The target was a YlxR family protein from Chloroflexota, possibly a single domain of the full protein. Its binding site comprised strands and adjoining loops, with several arginines among small and nonpolar residues.

Target sequence: MGGSPRPRPTRTCVACRTERDKRALVRVVRTPDGLTTLDPTGRLAGRGAYLCADGACWQAALKRRSIEHALGVSLAPELRARLSAGPEPTRTPTEGGSSGT

The binder was an antibody Fv with this starting sequence: VH: QVQLVQSGAEVKKPGASVKVSCKASGYTFTDDSIHWVRQAPGQGLEWMGRIDPDDGDTKYAPRLQDRVTMTRDTSTSTVYMELSSLRSEDTAVYYCARFDLKGNSWYWGQGTTVTVSS VL: DVVMTQSPLSLPVTLGQPASISCKSSQSLSQYFGSGALHWFQQRPGQSPRRLIYKVPNRDSGVPDRFSGSGSGTDFTLKISRVEAEDVGVYYCMQYLLEPLTFGQGTRLEIK

Predicted starting complex, target first:
């Protein structure tokens, strides 16, 4: 019984309902005074909901109000806009070293 | 009326585990997180962690995360805190507390005394 | 972790006189919430803590108006304008901006 390491933490995306390693998710938080915002470090106090970090389910989450249901509050307009825009593109090594187009 | 009712006092030996319950009433159980805070005799308050009852999500204080587990049973509106590998330093009053995010309110249970002695 | 430092740790006060308790945080508690993500609690002997001030400076329902909270950023103060015998106990500040939630060490108020 003893000696097994703890499993890596997982959470479930509120939109697609897939369980993933916590590092593959982004936390959305409702803070104690009602602000909704992204919480990249996971340290903000409040009630959290998780979304796939790759953005694949963000439009479905907005359409189905999955985040509002999970957090019990309407999204701040800034957060809604941020989720509508999708995640920031992943930088590649060549993009960092070459001229922009 | 919001109430958090905790299980009764426990006496344990070093190396054992303890599981304290906290039954919530007077509000929608899955709306708010339940936090656990302990207080050793003559000492201050130490946050142990919290659980969000809707999905069971937990966060534990780094000092305790190897030994603490929090769970919930939505059918009975009850959260549980289990602390393993008990030491004499774990002798304390253990409180559950509801953090009501709508009212920005913090409601305390009555406390559960856990005594760890040889 | 956010370190919360209270002073004084022991506060003997004459009945009817004012009392003041300082709470300092190792980082700003006002960055996201304006006034500050900080509560004050009172703990009477043998009792659970009771909230006095929530999200500084808001006084909780049923708390006498002789209690007030003030401050922002990293510096917060709880004041009792006229101490009464029922005010004996230990006072704690708690920050709730970041997890782990953290408390000050407590200030024990006594009537001298």

All structures and binding effects described here were computed, and none was measured. Numbering is sequential along each chain and follows no antibody scheme. Binder residues are marked VH or VL, and all others belong to the target. Each design was made from, and compared with, the best one so far, called the working design.

Design 1 carried VH T58->R in CDR-H2, where the threonine had hydrogen-bonded to target R11 through its backbone. Predicted binding was about the same, and the mutation was not kept. The arginine could not be placed reliably, although a backbone contact might be expected to tolerate a different side chain.

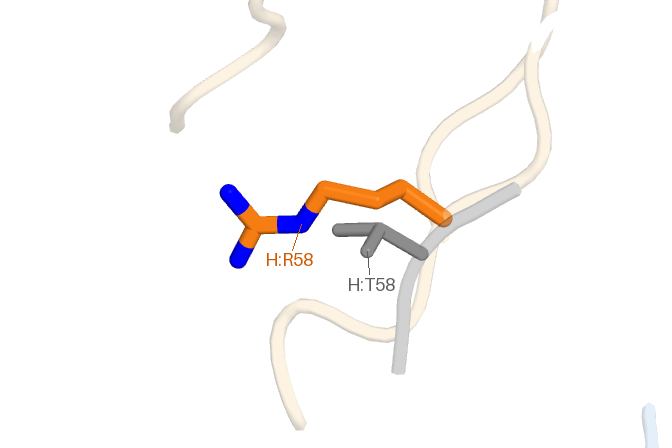
VH T58->R, with no target residue near enough to draw; close-ups show the old side chain in gray, the new one in orange and target residues in blue. Only one of the repeated predictions is pictured each time, with dashes for its possible hydrogen bonds; only those that persist from model to model count as bonds in the text.

In design 2, VH N104->I replaced a CDR-H3 asparagine that rested against target P32. The mutation was predicted to be harmless, but was not retained. Isoleucine touched both P32 and D33, suggesting that extra nonpolar contact beside a charged residue was worth little.

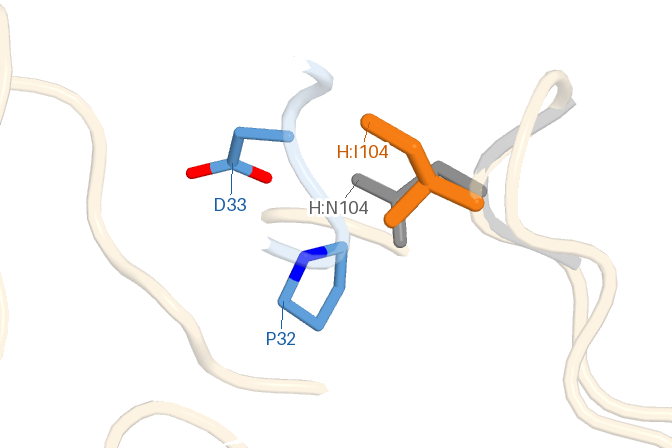
VH N104->I with target P32 and D33.

Design 3 combined VH F99->I/N104->D, altering two CDR-H3 residues that lay against target P32. By the model, it was about as likely to bind as the starting design, which remained the working design. The isoleucine only grazed P32, and the aspartate made no lasting contact. Elsewhere, VH D32 formed a salt bridge with target R30, and VL Y96 packed against and hydrogen-bonded to target D33, perhaps offsetting the losses.

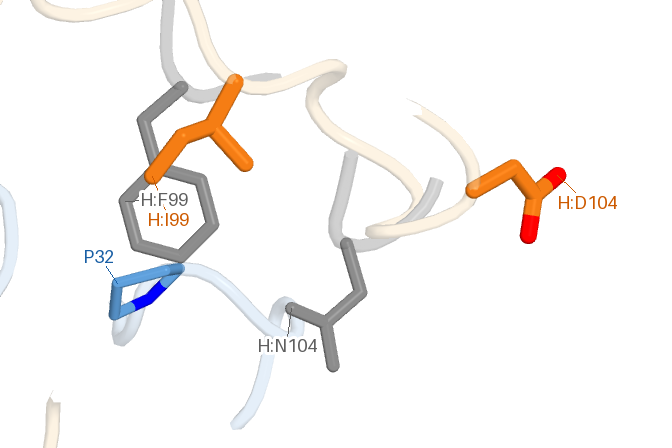
VH F99->I/N104->D near target P32, with the old binder superimposed on the new pose.

Design 4 introduced VH L101->Y at a CDR-H3 leucine that contacted target R30, P32 and R47. This was predicted to improve binding, and it became the working design. The tyrosine packed against P32, while target D33 gained a hydrogen bond from VL Y96 and lost its salt bridge with VL K55. Aromatic rings stack well against proline, which may explain the gain.

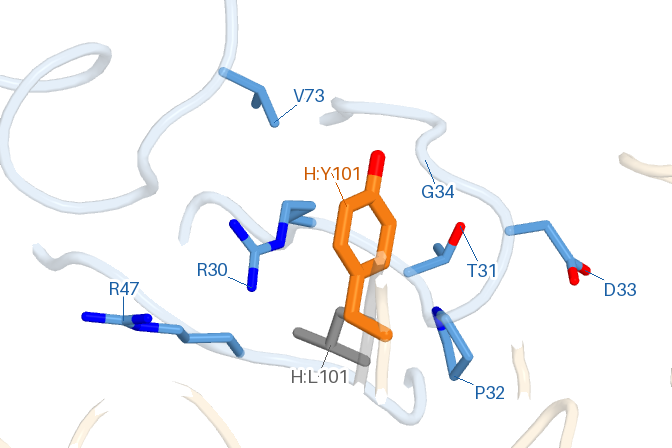
VH L101->Y among target residues including R30, P32, D33 and R47.

Design 5 made the mutation VL Y96->W in CDR-L3, where tyrosine touched target P32 and D33 and hydrogen-bonded to the latter. Modelled binding hardly changed, so the tyrosine stayed. Tryptophan contacted P32 and A45. D33 lost its hydrogen bonds to this position and VH N104, but the VL K55 salt bridge returned and VH Y101 bonded to the target R47 backbone, possibly in compensation.

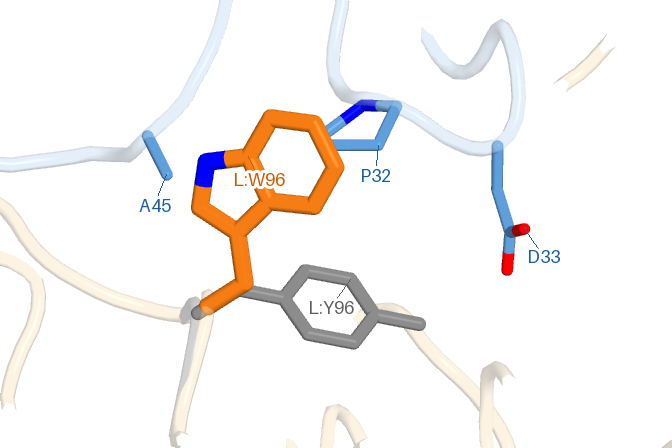
VL Y96->W with target P32, D33 and A45.

In design 6, VL Y96->I replaced the same tyrosine beside target P32 and D33. The design was predicted to bind worse and was set aside. Isoleucine kept only the P32 contact, and VH N104 lost its bond to D33, although VH D57 gained a salt bridge with target K22. Since tryptophan had been tolerated without the hydroxyl, a large aromatic surface seemed to be what mattered here.

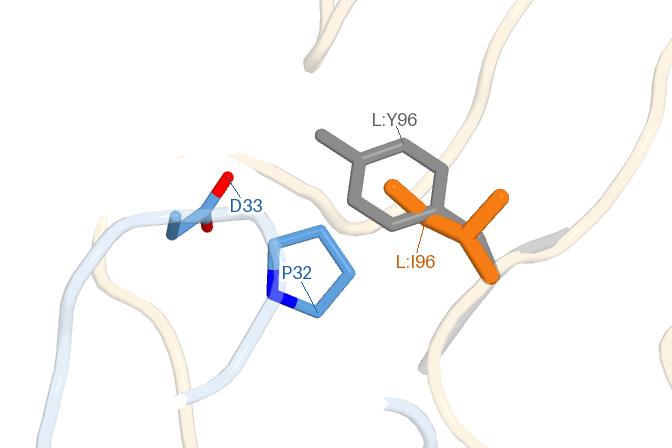
VL Y96->I with target P32 and D33.

Design 7 carried VH T30->W/N104->H. The CDR-H1 threonine had lightly touched target R47, and the asparagine had hydrogen-bonded to target D33. Together the mutations were predicted to impair binding, and both were dropped. Neither new side chain had a well-defined position, so the contacts offered no explanation, and the effect could not be assigned to either mutation.

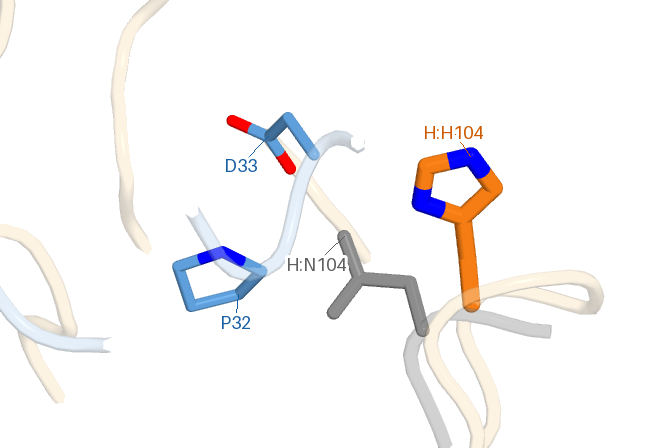
VH N104->H with target P32 and D33.

Design 8 contained VH N104->D alone, exchanging the amide that bonded to target D33 for a carboxylate. The model made this design less likely to bind, and the asparagine was retained. Aspartate only brushed P32. D33 also lost its VL Y96 hydrogen bond and its packing with VL K55, though it formed a salt bridge with that lysine. Repulsion between the two aspartates was a plausible cause, but apparently depended on context, since design 3 had tolerated this mutation with different residues at VH 99 and 101.

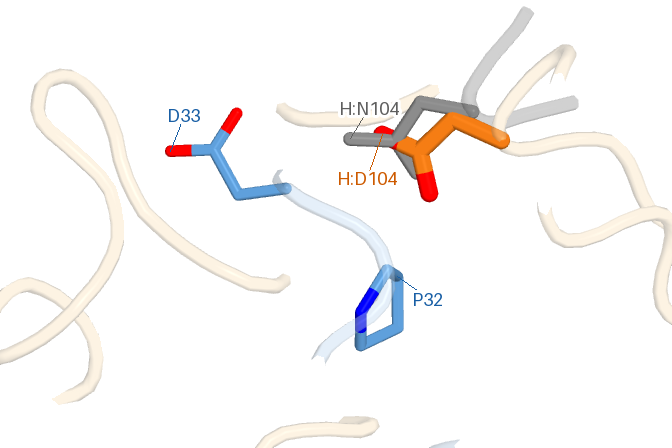
VH N104->D with target P32 and D33.

In design 9, VH F99->H changed the CDR-H3 ring that lay against target P32. The effect on predicted binding was negligible, and the working design stood. Histidine preserved the contact, while VH N104 settled against P32 and VL F33 against target L35. A smaller, more polar ring appeared sufficient to cover the proline.

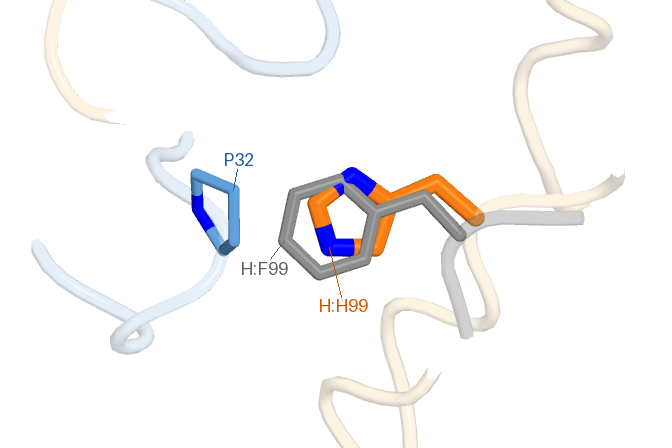
VH F99->H with target P32.

Design 10 introduced VL L101->I at a CDR-L3 leucine that only just reached target A45. It was predicted to bind about equally well and was not carried forward. Isoleucine made no persistent contact, and VL F33 again met target L35. The position probably contributed little directly to the interface.

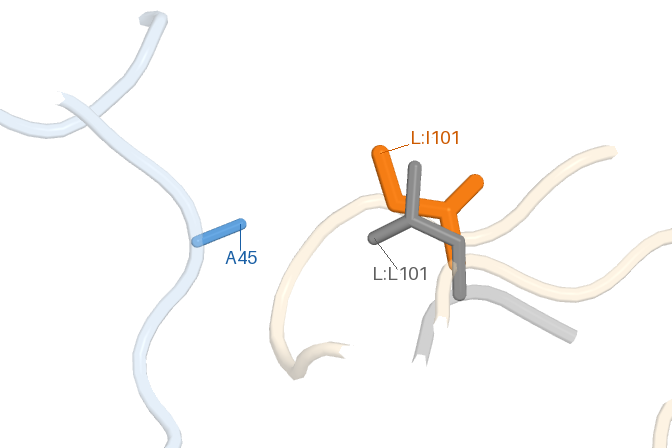
VL L101->I with target A45.

Design 11 paired VH D52->A/VL Y32->W. The CDR-H2 aspartate had grazed target R47, and the CDR-L1 tyrosine had packed against target L35 and L44. The pair was predicted to be neutral, and neither was kept. Alanine had no stable contact, tryptophan retained only L35, and a backbone hydrogen bond from VH Q65 to target R6 disappeared. The lost contacts may have been minor, although opposing effects of the two mutations could not be excluded.

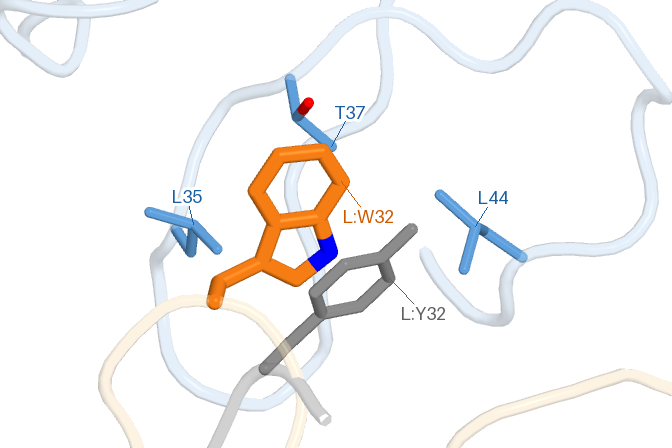
VL Y32->W with target L35, T37 and L44.

In design 12, VL S30->D altered a CDR-L1 serine that had no consistent contact with the target. The mutation was predicted to be helpful and joined VH L101->Y in the working design. Aspartate likewise stayed clear of the target, but VH Y101 gained a hydrogen bond to the R47 backbone, VL F33 packed against L35, and VH N104 lost its bond to D33. No direct contact explained the result; the added negative charge may have complemented the arginine-rich target or shifted the loop.

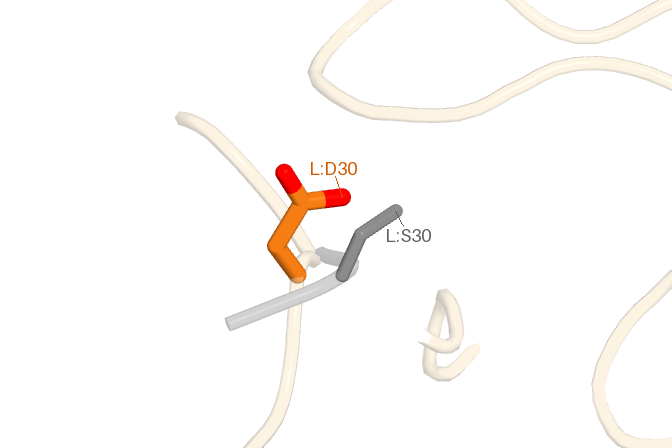
VL S30->D, with no target residue near enough to draw.

Design 13 carried VH K59->W in CDR-H2, where lysine donated a hydrogen bond to the backbone of target G42. It was predicted to bind worse and was discarded. Tryptophan scarcely reached G42, although VL E99 gained a backbone hydrogen bond to target R43. The rigid ring probably could not replace a flexible amine reaching a backbone carbonyl.

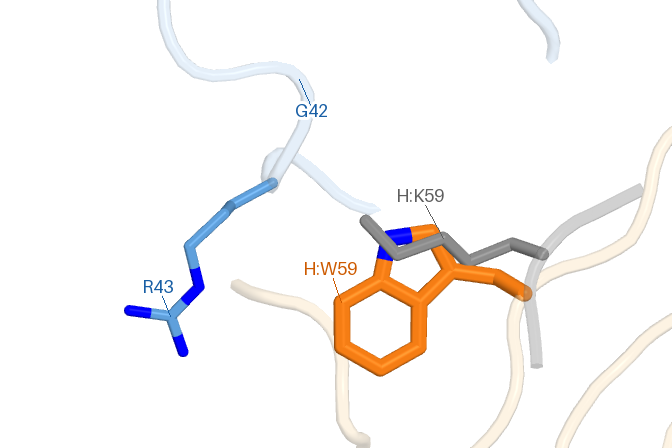
VH K59->W with target G42 and R43.

Design 14 introduced VL L97->Y at a CDR-L3 residue joined to target A45 by a hydrogen bond between their backbones. This was predicted to be harmful, so leucine remained. Tyrosine kept that bond and added packing against target L44, but VH Y101 lost its bond to the R47 backbone. The larger side chain may have gained local contact at the expense of the fit elsewhere.

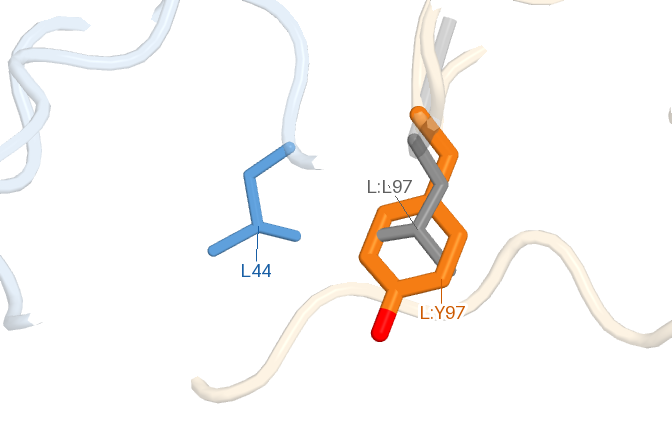
VL L97->Y with target L44.

In design 15, VH F99->Y added a hydroxyl to the ring contacting target P32. By the model, the result was less likely to bind, and it was not adopted. Tyrosine still covered P32 and also hydrogen-bonded to D33, but VH Y101 lost both its packing and its hydrogen bond with target R47. Given the tolerance for histidine, the extra length seemed a likelier cause than polarity.

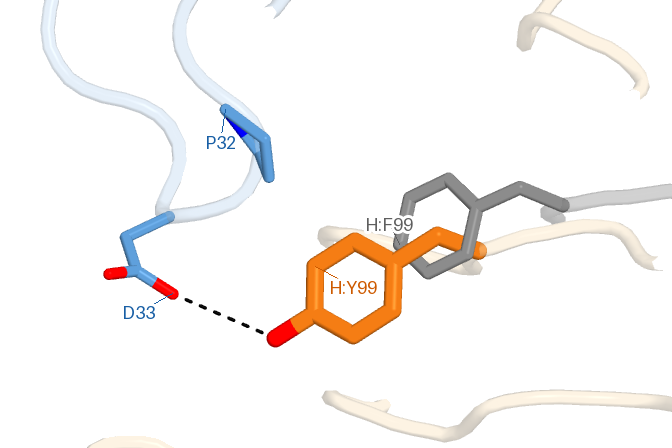
VH F99->Y with target P32 and D33.

Design 16 combined VL F33->Q/G34->V in CDR-L1. The phenylalanine had rested on target L35, whereas the glycine had made no sustained contact. The pair was predicted to improve binding and entered the working design. Glutamine lightly touched target L35 and T37, and valine brushed T31 and L35. Meanwhile, VL Y32 gained packing against target P40 and T41, and VL K55 recovered its salt bridge with D33. Removing a bulky ring and restricting a flexible glycine position may have reseated the loop, but neither mutation was examined alone.

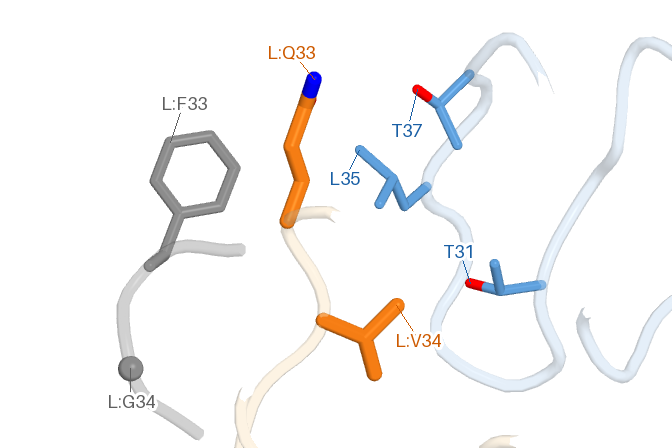
VL F33->Q/G34->V near target T31, L35 and T37, with the old binder superimposed on the new pose.

Design 16 was the best overall, carrying VH L101->Y and VL S30->D/F33->Q/G34->V. It was predicted to bind far better than the starting design, and its interface was modelled with confidence.

Final sequence: VH: QVQLVQSGAEVKKPGASVKVSCKASGYTFTDDSIHWVRQAPGQGLEWMGRIDPDDGDTKYAPRLQDRVTMTRDTSTSTVYMELSSLRSEDTAVYYCARFDYKGNSWYWGQGTTVTVSS VL: DVVMTQSPLSLPVTLGQPASISCKSSQSLDQYQVSGALHWFQQRPGQSPRRLIYKVPNRDSGVPDRFSGSGSGTDFTLKISRVEAEDVGVYYCMQYLLEPLTFGQGTRLEIK

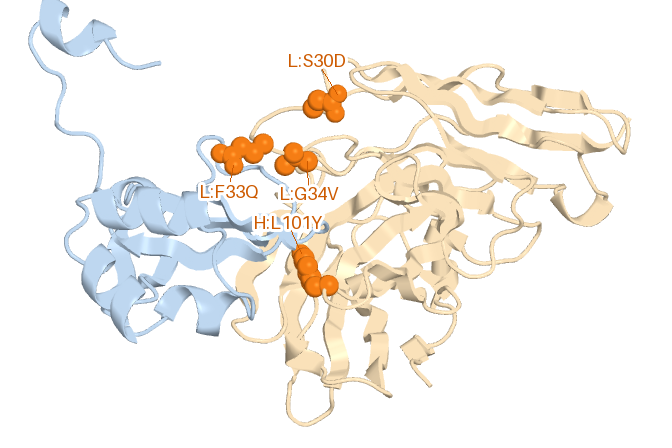
The final complex, with the target in pale blue, the binder in pale orange and side chains that differ from the start as orange spheres.

Taken together, the predictions favored aromatic side chains around target P32, supplied by VH F99, VH Y101 and VL Y96. Tyrosine was preferred to leucine at VH 101, where it ultimately also contacted target R30, G46 and R47 and bonded to the R47 backbone. VL 96 accepted tyrosine or tryptophan, and VH 99 phenylalanine or histidine. Complementary charges surrounded this core, with VH D54 and VH D57 paired to target R47 and R11, and VL K55 to target D33, although these binder positions were never varied. VL L97 and VL E99 held target A45 and R43 through backbone hydrogen bonds, while VL Y32 and VL L98 packed along the same target loop. In CDR-L1, the model preferred aspartate at VL 30 and the glutamine and valine pair at VL 33 and 34.

The predictions disfavored isoleucine at VL 96, tryptophan in place of VH K59, the VH T30->W/N104->H pair and, with VH F99 and VH Y101 present, aspartate at VH 104. They also argued against tyrosine at VH 99 or VL 97, where a new local contact came with a loss of contact between VH Y101 and target R47.